Reading the interface of a minibinder and a MarR repressor

A proline, its rigid ring set among helices, lies in the middle of this binding site. The target is the MarR family 2-MHQ and catechol resistance regulon transcriptional repressor from Bacillota. Every structure and outcome here is computed, and nothing is measured.

Target sequence: MQEDNYILIKMHRINSTIDRKTAHIAAQYGLTLGQFGVLEALYHAGDLTVGEVKEKILSTDGTIPVVVRNLVKCDLIRQRKDENDGRRHILSLTDKGREVIAKAYPENAVMIEQEMQVWNEEEKQTLVRLFKKFAR

Starting binder: MSTVEEFLEAFKIVKNSKYVKDRDSLRRAMLLVFRIMLNLAGVKYSDEEVKKAVDEILERDPNDYEFVEEKFRRLLR

Substitutions are always in the binder. Each design is compared with the parent sequence, the best so far.

Q: Tyrosine 19 to isoleucine: good or bad for binding?

A: Bad; predicted affinity drops. Both side chains reach from a binder loop to target Met111 and Gln114. Isoleucine may cover them less fully than the broad ring.

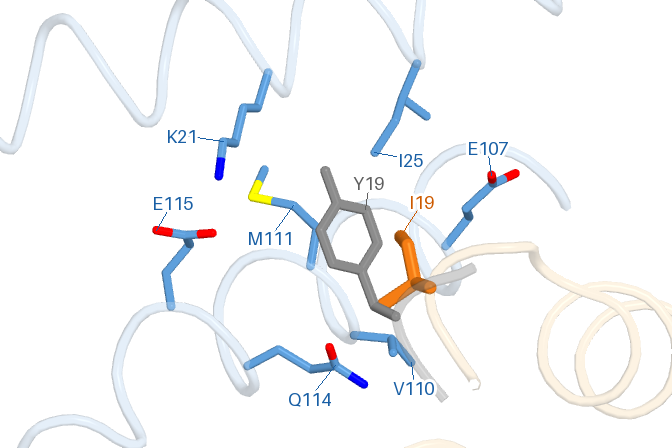
Tyrosine 19 to isoleucine near target Met111 and Gln114, with the old side chain gray, the new orange and target residues blue. Throughout, dashed lines are the polar contacts of just the one model drawn; the text follows the consensus of the predictions, so the two can differ.

Q: Is isoleucine 13 to leucine an improvement?

A: No, it is a large predicted step backward. On helix 1, isoleucine rests against target Lys103 and Glu107, while leucine keeps only Lys103. Branching farther from the backbone seems to fit poorly.

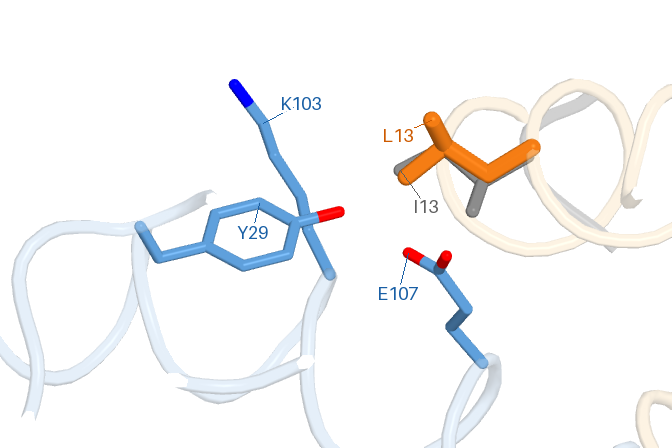
Isoleucine 13 to leucine near target Lys103 and Glu107.

Q: Does alanine 29 to aspartate damage binding?

A: It does; predicted binding suffers badly. Alanine on helix 2 meets target Val110, and the variant has no reliable placement. Burying a charge against valine, near acidic target Glu113, is probably costly.

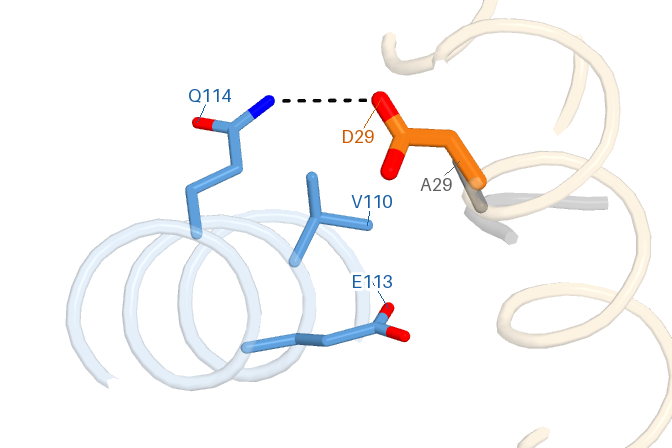
Alanine 29 to aspartate near target Val110 and Glu113.

Q: Is valine 14 to isoleucine likely to make the binder stickier?

A: No, it is predicted to be less sticky. Either residue on helix 1 touches target Pro106 and Val110, so the contacts leave the loss unexplained.

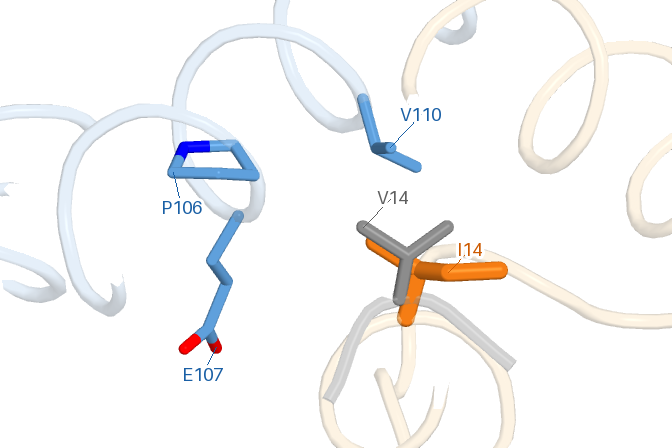
Valine 14 to isoleucine near target Pro106 and Val110.

Q: Glutamate 9 to lysine, alanine 10 to leucine and tyrosine 19 to arginine: good or bad?

A: Bad; predicted affinity falls steeply. Originally Glu9 grazes target Lys103, Ala10 faces Pro106, and Tyr19 covers Met111 and Gln114. The variant's position is uncertain. Crowding at the proline or added positive charge could be responsible.

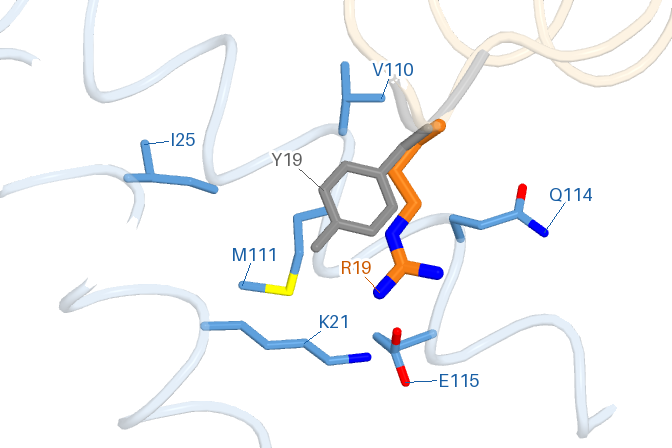
Tyrosine 19 to arginine, laid onto the parent's pose, near target Met111 and Gln114.

Q: Do isoleucine 13 to leucine, valine 14 to phenylalanine and leucine 32 to alanine improve on the parent sequence?

A: No, the predicted setback is large, with no dependable docking. Leu13 is already unfavorable alone. Phenylalanine may also crowd target Pro106 and Val110, while alanine may leave a gap where Leu32, on helix 2, meets Ala109, Val110 and Glu113.

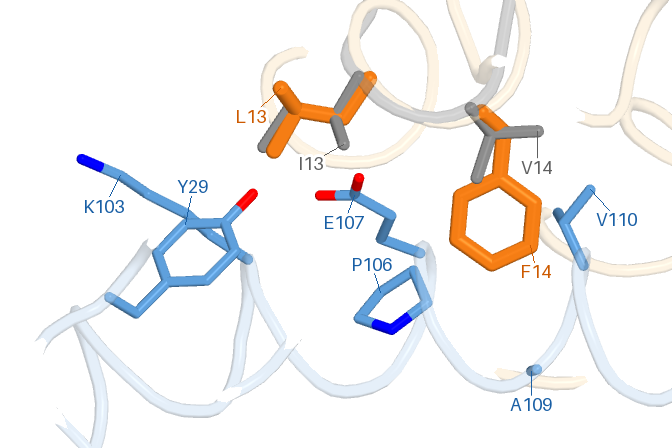
Valine 14 to phenylalanine and isoleucine 13 to leucine, laid onto the parent's pose, near target Lys103, Pro106 and Val110.

Q: Do tyrosine 19 to valine, alanine 29 to phenylalanine and leucine 40 to serine damage binding?

A: They do, severely, in the prediction, and no clear binding mode remains. The original residues touch target Met111 and Gln114, Val110, and Tyr43, respectively. Shrinking the outer contacts while enlarging the central one plausibly spoils the fit.

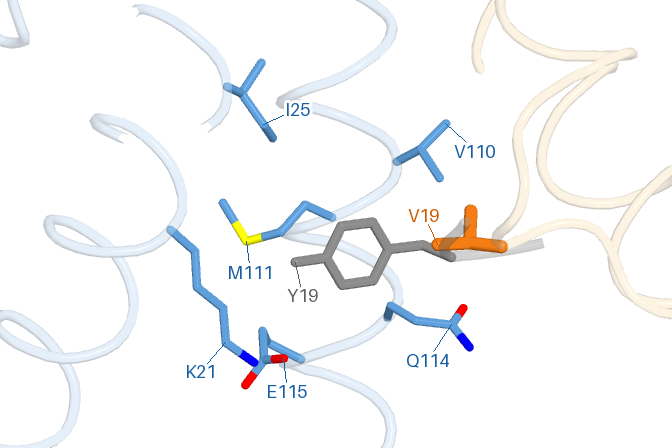
Tyrosine 19 to valine near target Met111 and Gln114.

Q: Are glutamate 9 to methionine, valine 14 to isoleucine and alanine 29 to serine likely to add stickiness?

A: No, predicted binding is about unchanged. Met9 lies against target Ala102 and Lys103, Ile14 and Ser29 retain their predecessors' partners, and Ile13 loses Glu107. The new methionine packing may offset the cost Ile14 carries alone.

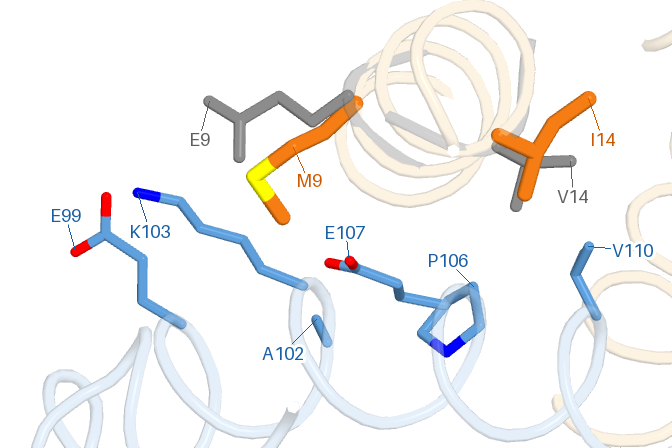
Valine 14 to isoleucine and glutamate 9 to methionine near target Ala102, Lys103, Pro106 and Val110.

Q: Tyrosine 19 to lysine: good or bad?

A: Bad; predicted affinity plunges, and the binder cannot be placed with confidence. A flexible, charged chain probably makes a poor replacement for the ring over target Met111 and Gln114.

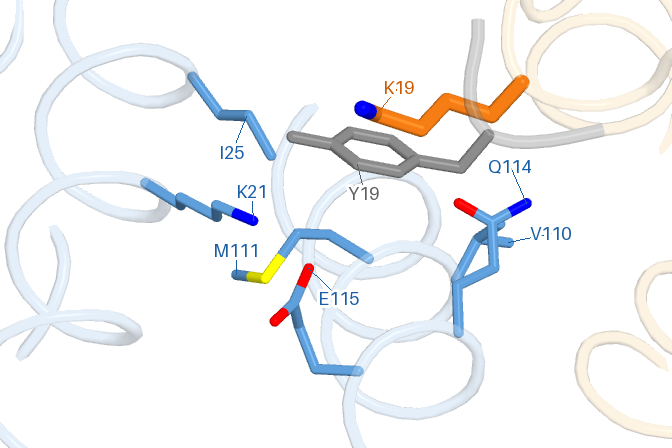
Tyrosine 19 to lysine near target Met111 and Gln114.

Q: Are arginine 28 to lysine, isoleucine 36 to lysine and methionine 37 to leucine an improvement?

A: No, these helix 2 substitutions are a predicted step backward. Arg28 forms a salt bridge with target Glu113, hydrogen-bonds to Gln114 and touches Gln117; lysine only brushes Glu113 and Gln117. Lys36 keeps target Tyr105 and adds a hydrogen bond to His44, Leu37 remains marginal, and Leu32 loses Val110. The lost arginine bonds are a plausible cause, though not isolated.

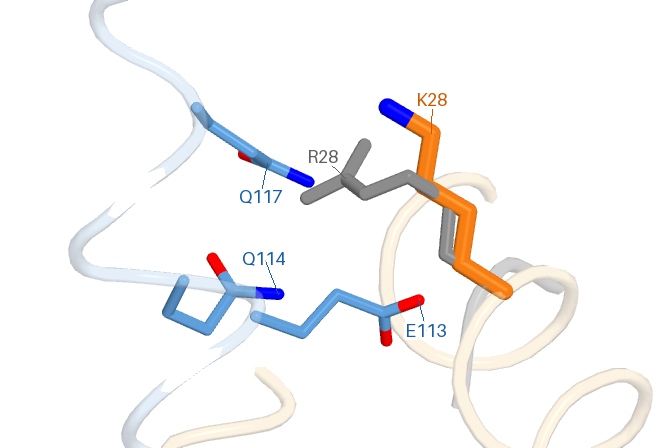
Arginine 28 to lysine near target Glu113, Gln114 and Gln117.

Q: Do glutamate 6 to aspartate, valine 20 to glutamine and leucine 32 to methionine damage binding?

A: They do; predicted binding suffers greatly and the docking is unresolved. Aspartate may be too short for the salt bridge from Glu6, on helix 1, to target Arg98. However, Val20, which skims target Val110, and the well-packed Leu32 change too.

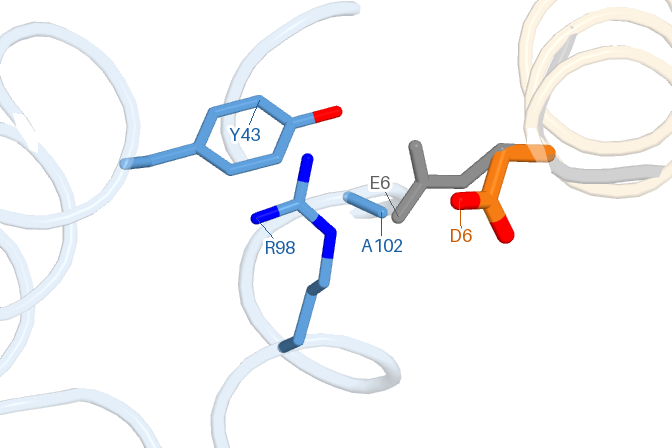
Glutamate 6 to aspartate, laid onto the parent's pose, near target Tyr43, Arg98 and Ala102.

Q: Are valine 14 to tryptophan, tyrosine 19 to methionine and arginine 28 to tyrosine likely to add stickiness?

A: No, the model is far less sticky and lacks a trustworthy orientation. Tryptophan may be too bulky beside target Pro106 and Val110, the ring over Met111 disappears, and tyrosine cannot form a salt bridge with Glu113.

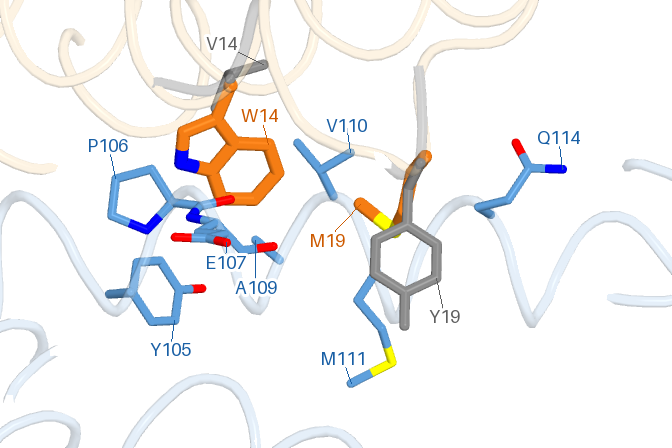
Valine 14 to tryptophan and tyrosine 19 to methionine, laid onto the parent's pose, near target Pro106, Val110 and Met111.

Q: Isoleucine 13 to valine: good or bad?

A: Good; predicted affinity rises. Valine keeps both target Lys103 and Glu107. Unlike leucine, it preserves the branch next to the backbone, and being smaller it may seat more easily. This design becomes the parent sequence.

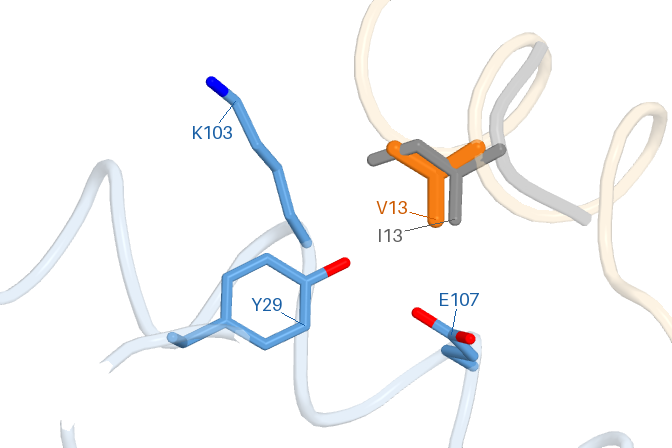
Isoleucine 13 to valine near target Lys103 and Glu107.

Q: Are tyrosine 19 to leucine, isoleucine 36 to phenylalanine and leucine 40 to methionine an improvement?

A: No, predicted binding is on par. Leu19 touches target Val110 and Met111, and its backbone hydrogen-bonds to Gln114. Phe36 adds target Tyr43 and Pro106 to Tyr105, Met40 keeps Tyr43, and Ser17 gains a hydrogen bond to Glu107. These gains seem balanced by losses: Val13 leaves target Glu107, Ala29 leaves Val110, and Arg28 loses its bond to Gln114.

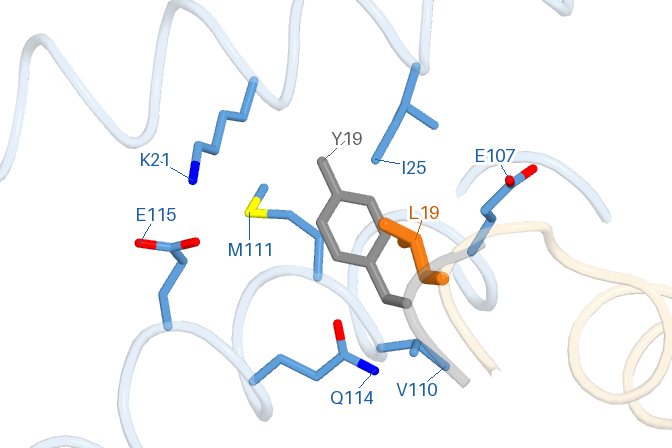
Tyrosine 19 to leucine near target Val110, Met111 and Gln114.

Q: Do glutamate 9 to alanine, methionine 37 to lysine and valine 43 to alanine damage binding?

A: They don't; predicted binding improves. Where methionine makes only glancing contact, Lys37 hydrogen-bonds to target Tyr43 and the backbone of Ala102. Ala9 settles against target Lys103, and Ile36 gains Pro106. The binder's loop position 43 has no lasting contact either way. The new bonds may help, but credit belongs to the set, which joins the parent sequence.

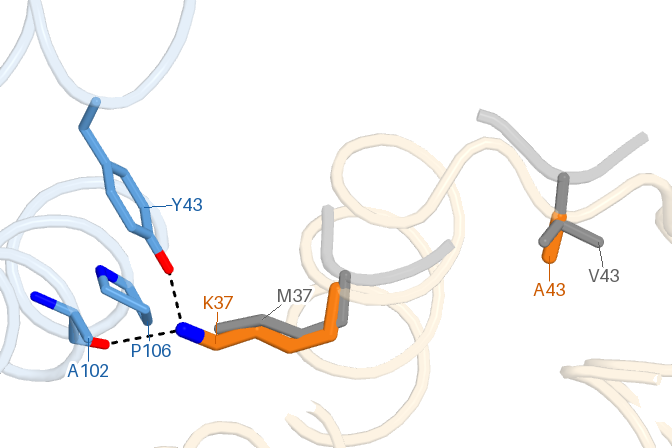
Methionine 37 to lysine and valine 43 to alanine, with target Tyr43, Ala102 and Pro106.

Q: Is lysine 37 to tyrosine likely to make the binder stickier?

A: No, it is predicted to be much less sticky. Tyrosine keeps both hydrogen bonds and leans on target Tyr43, but Ile36 loses Pro106. The stiff ring may disturb nearby packing, though the contacts hardly explain so large a drop.

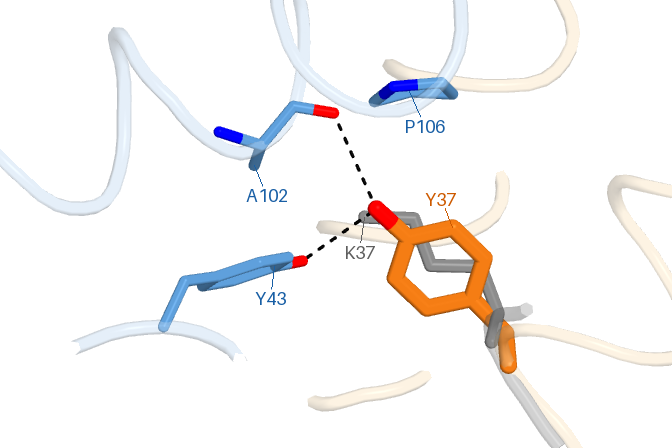
Lysine 37 to tyrosine near target Tyr43, Ala102 and Pro106.

Q: Glutamate 6 to leucine, serine 25 to glycine and arginine 28 to serine: good or bad?

A: Bad; predicted affinity drops sharply. Leu6 touches target Arg98 and Glu99 but forfeits the Arg98 salt bridge and a hydrogen bond to Tyr43. Ser28 loses the bond to target Gln114 and only grazes Glu113, while Gly25 gives up a faint Gln114 contact. Tyr19 gains target Ile25, apparently too little to replace the polar anchors.

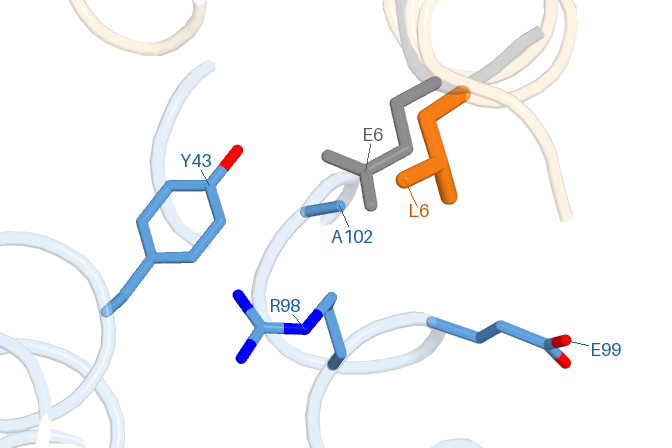
Glutamate 6 to leucine near target Tyr43, Arg98 and Glu99.

Q: Is leucine 32 to isoleucine an improvement?

A: No, the two are predicted to be on par. Isoleucine keeps target Ala109 and Val110 and adds Glu113, while Glu6 loses its hydrogen bond to Tyr43. Either nonpolar shape seems acceptable.

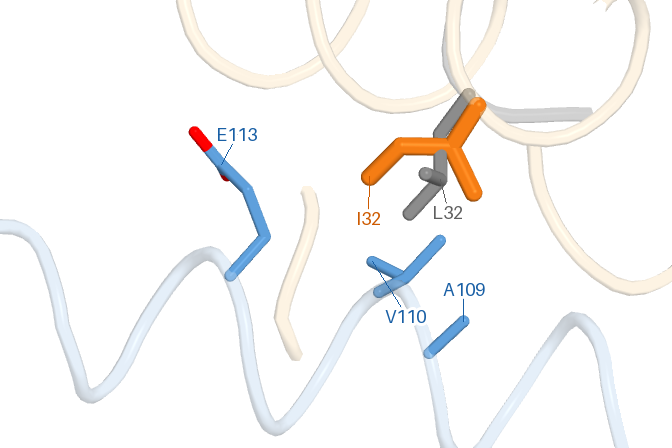
Leucine 32 to isoleucine near target Ala109, Val110 and Glu113.

Q: Does lysine 37 to glutamate damage binding?

A: It does; predicted binding suffers. Glutamate still hydrogen-bonds to target Tyr43 but, unlike lysine, cannot donate to the backbone carbonyl of Ala102. Ile36 loses target Pro106, and Glu6 shifts its packing from Arg98 to Tyr43. Taken with the tyrosine variant, this suggests that both hydrogen-bond donation and a slender shape matter.

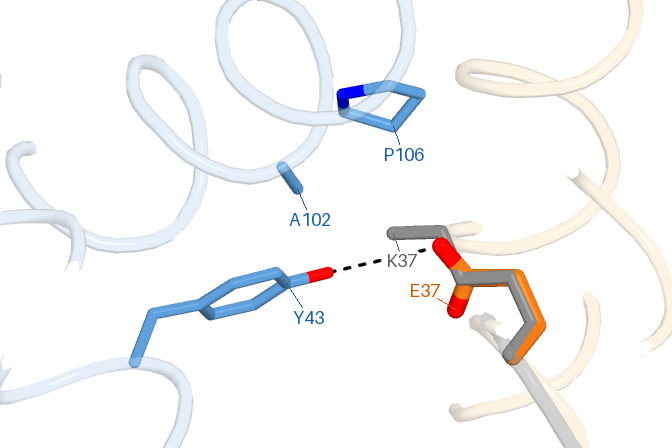
Lysine 37 to glutamate near target Tyr43, Ala102 and Pro106.

The best design overall carries isoleucine 13 to valine, glutamate 9 to alanine, methionine 37 to lysine and valine 43 to alanine. Its modelled interface is confident, and its predicted binding is far better than at the start.

Final binder: MSTVEEFLAAFKVVKNSKYVKDRDSLRRAMLLVFRIKLNLAGAKYSDEEVKKAVDEILERDPNDYEFVEEKFRRLLR

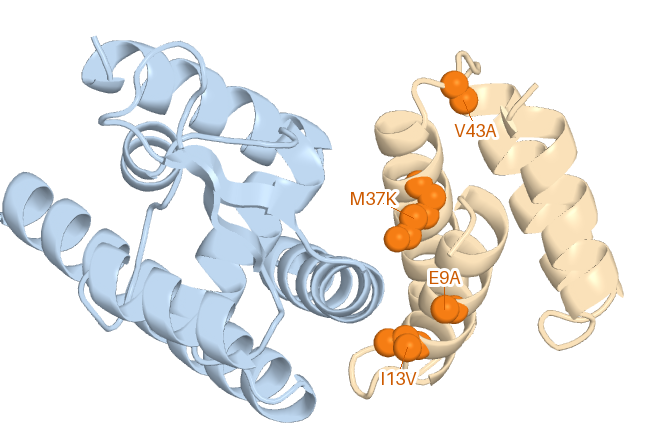
The final complex, with the target pale blue, the binder pale orange and side chains that differ from the start as orange spheres.

The predictions favor compact nonpolar residues around target Pro106 and Val110: the binder's Ala10, Val14 and Ala29, flanked by leucine or isoleucine at 32 and Ile36. Valine suits position 13, against target Lys103 and Glu107. Tyrosine suits position 19, over target Met111, with leucine tolerated in one combination.

Around this core, they favor long polar side chains: Glu6 toward target Arg98 and Tyr43, Arg28 toward Glu113 and Gln114, and Lys37 toward Tyr43 and the Ala102 backbone. They disfavor leucine at 13, isoleucine or lysine alone at 19, aspartate at 29, and tyrosine or glutamate at 37. Extra bulk at 10, 14 or 29 and shorter residues at 6 or 28 also look risky, though that evidence comes mostly from combined substitutions.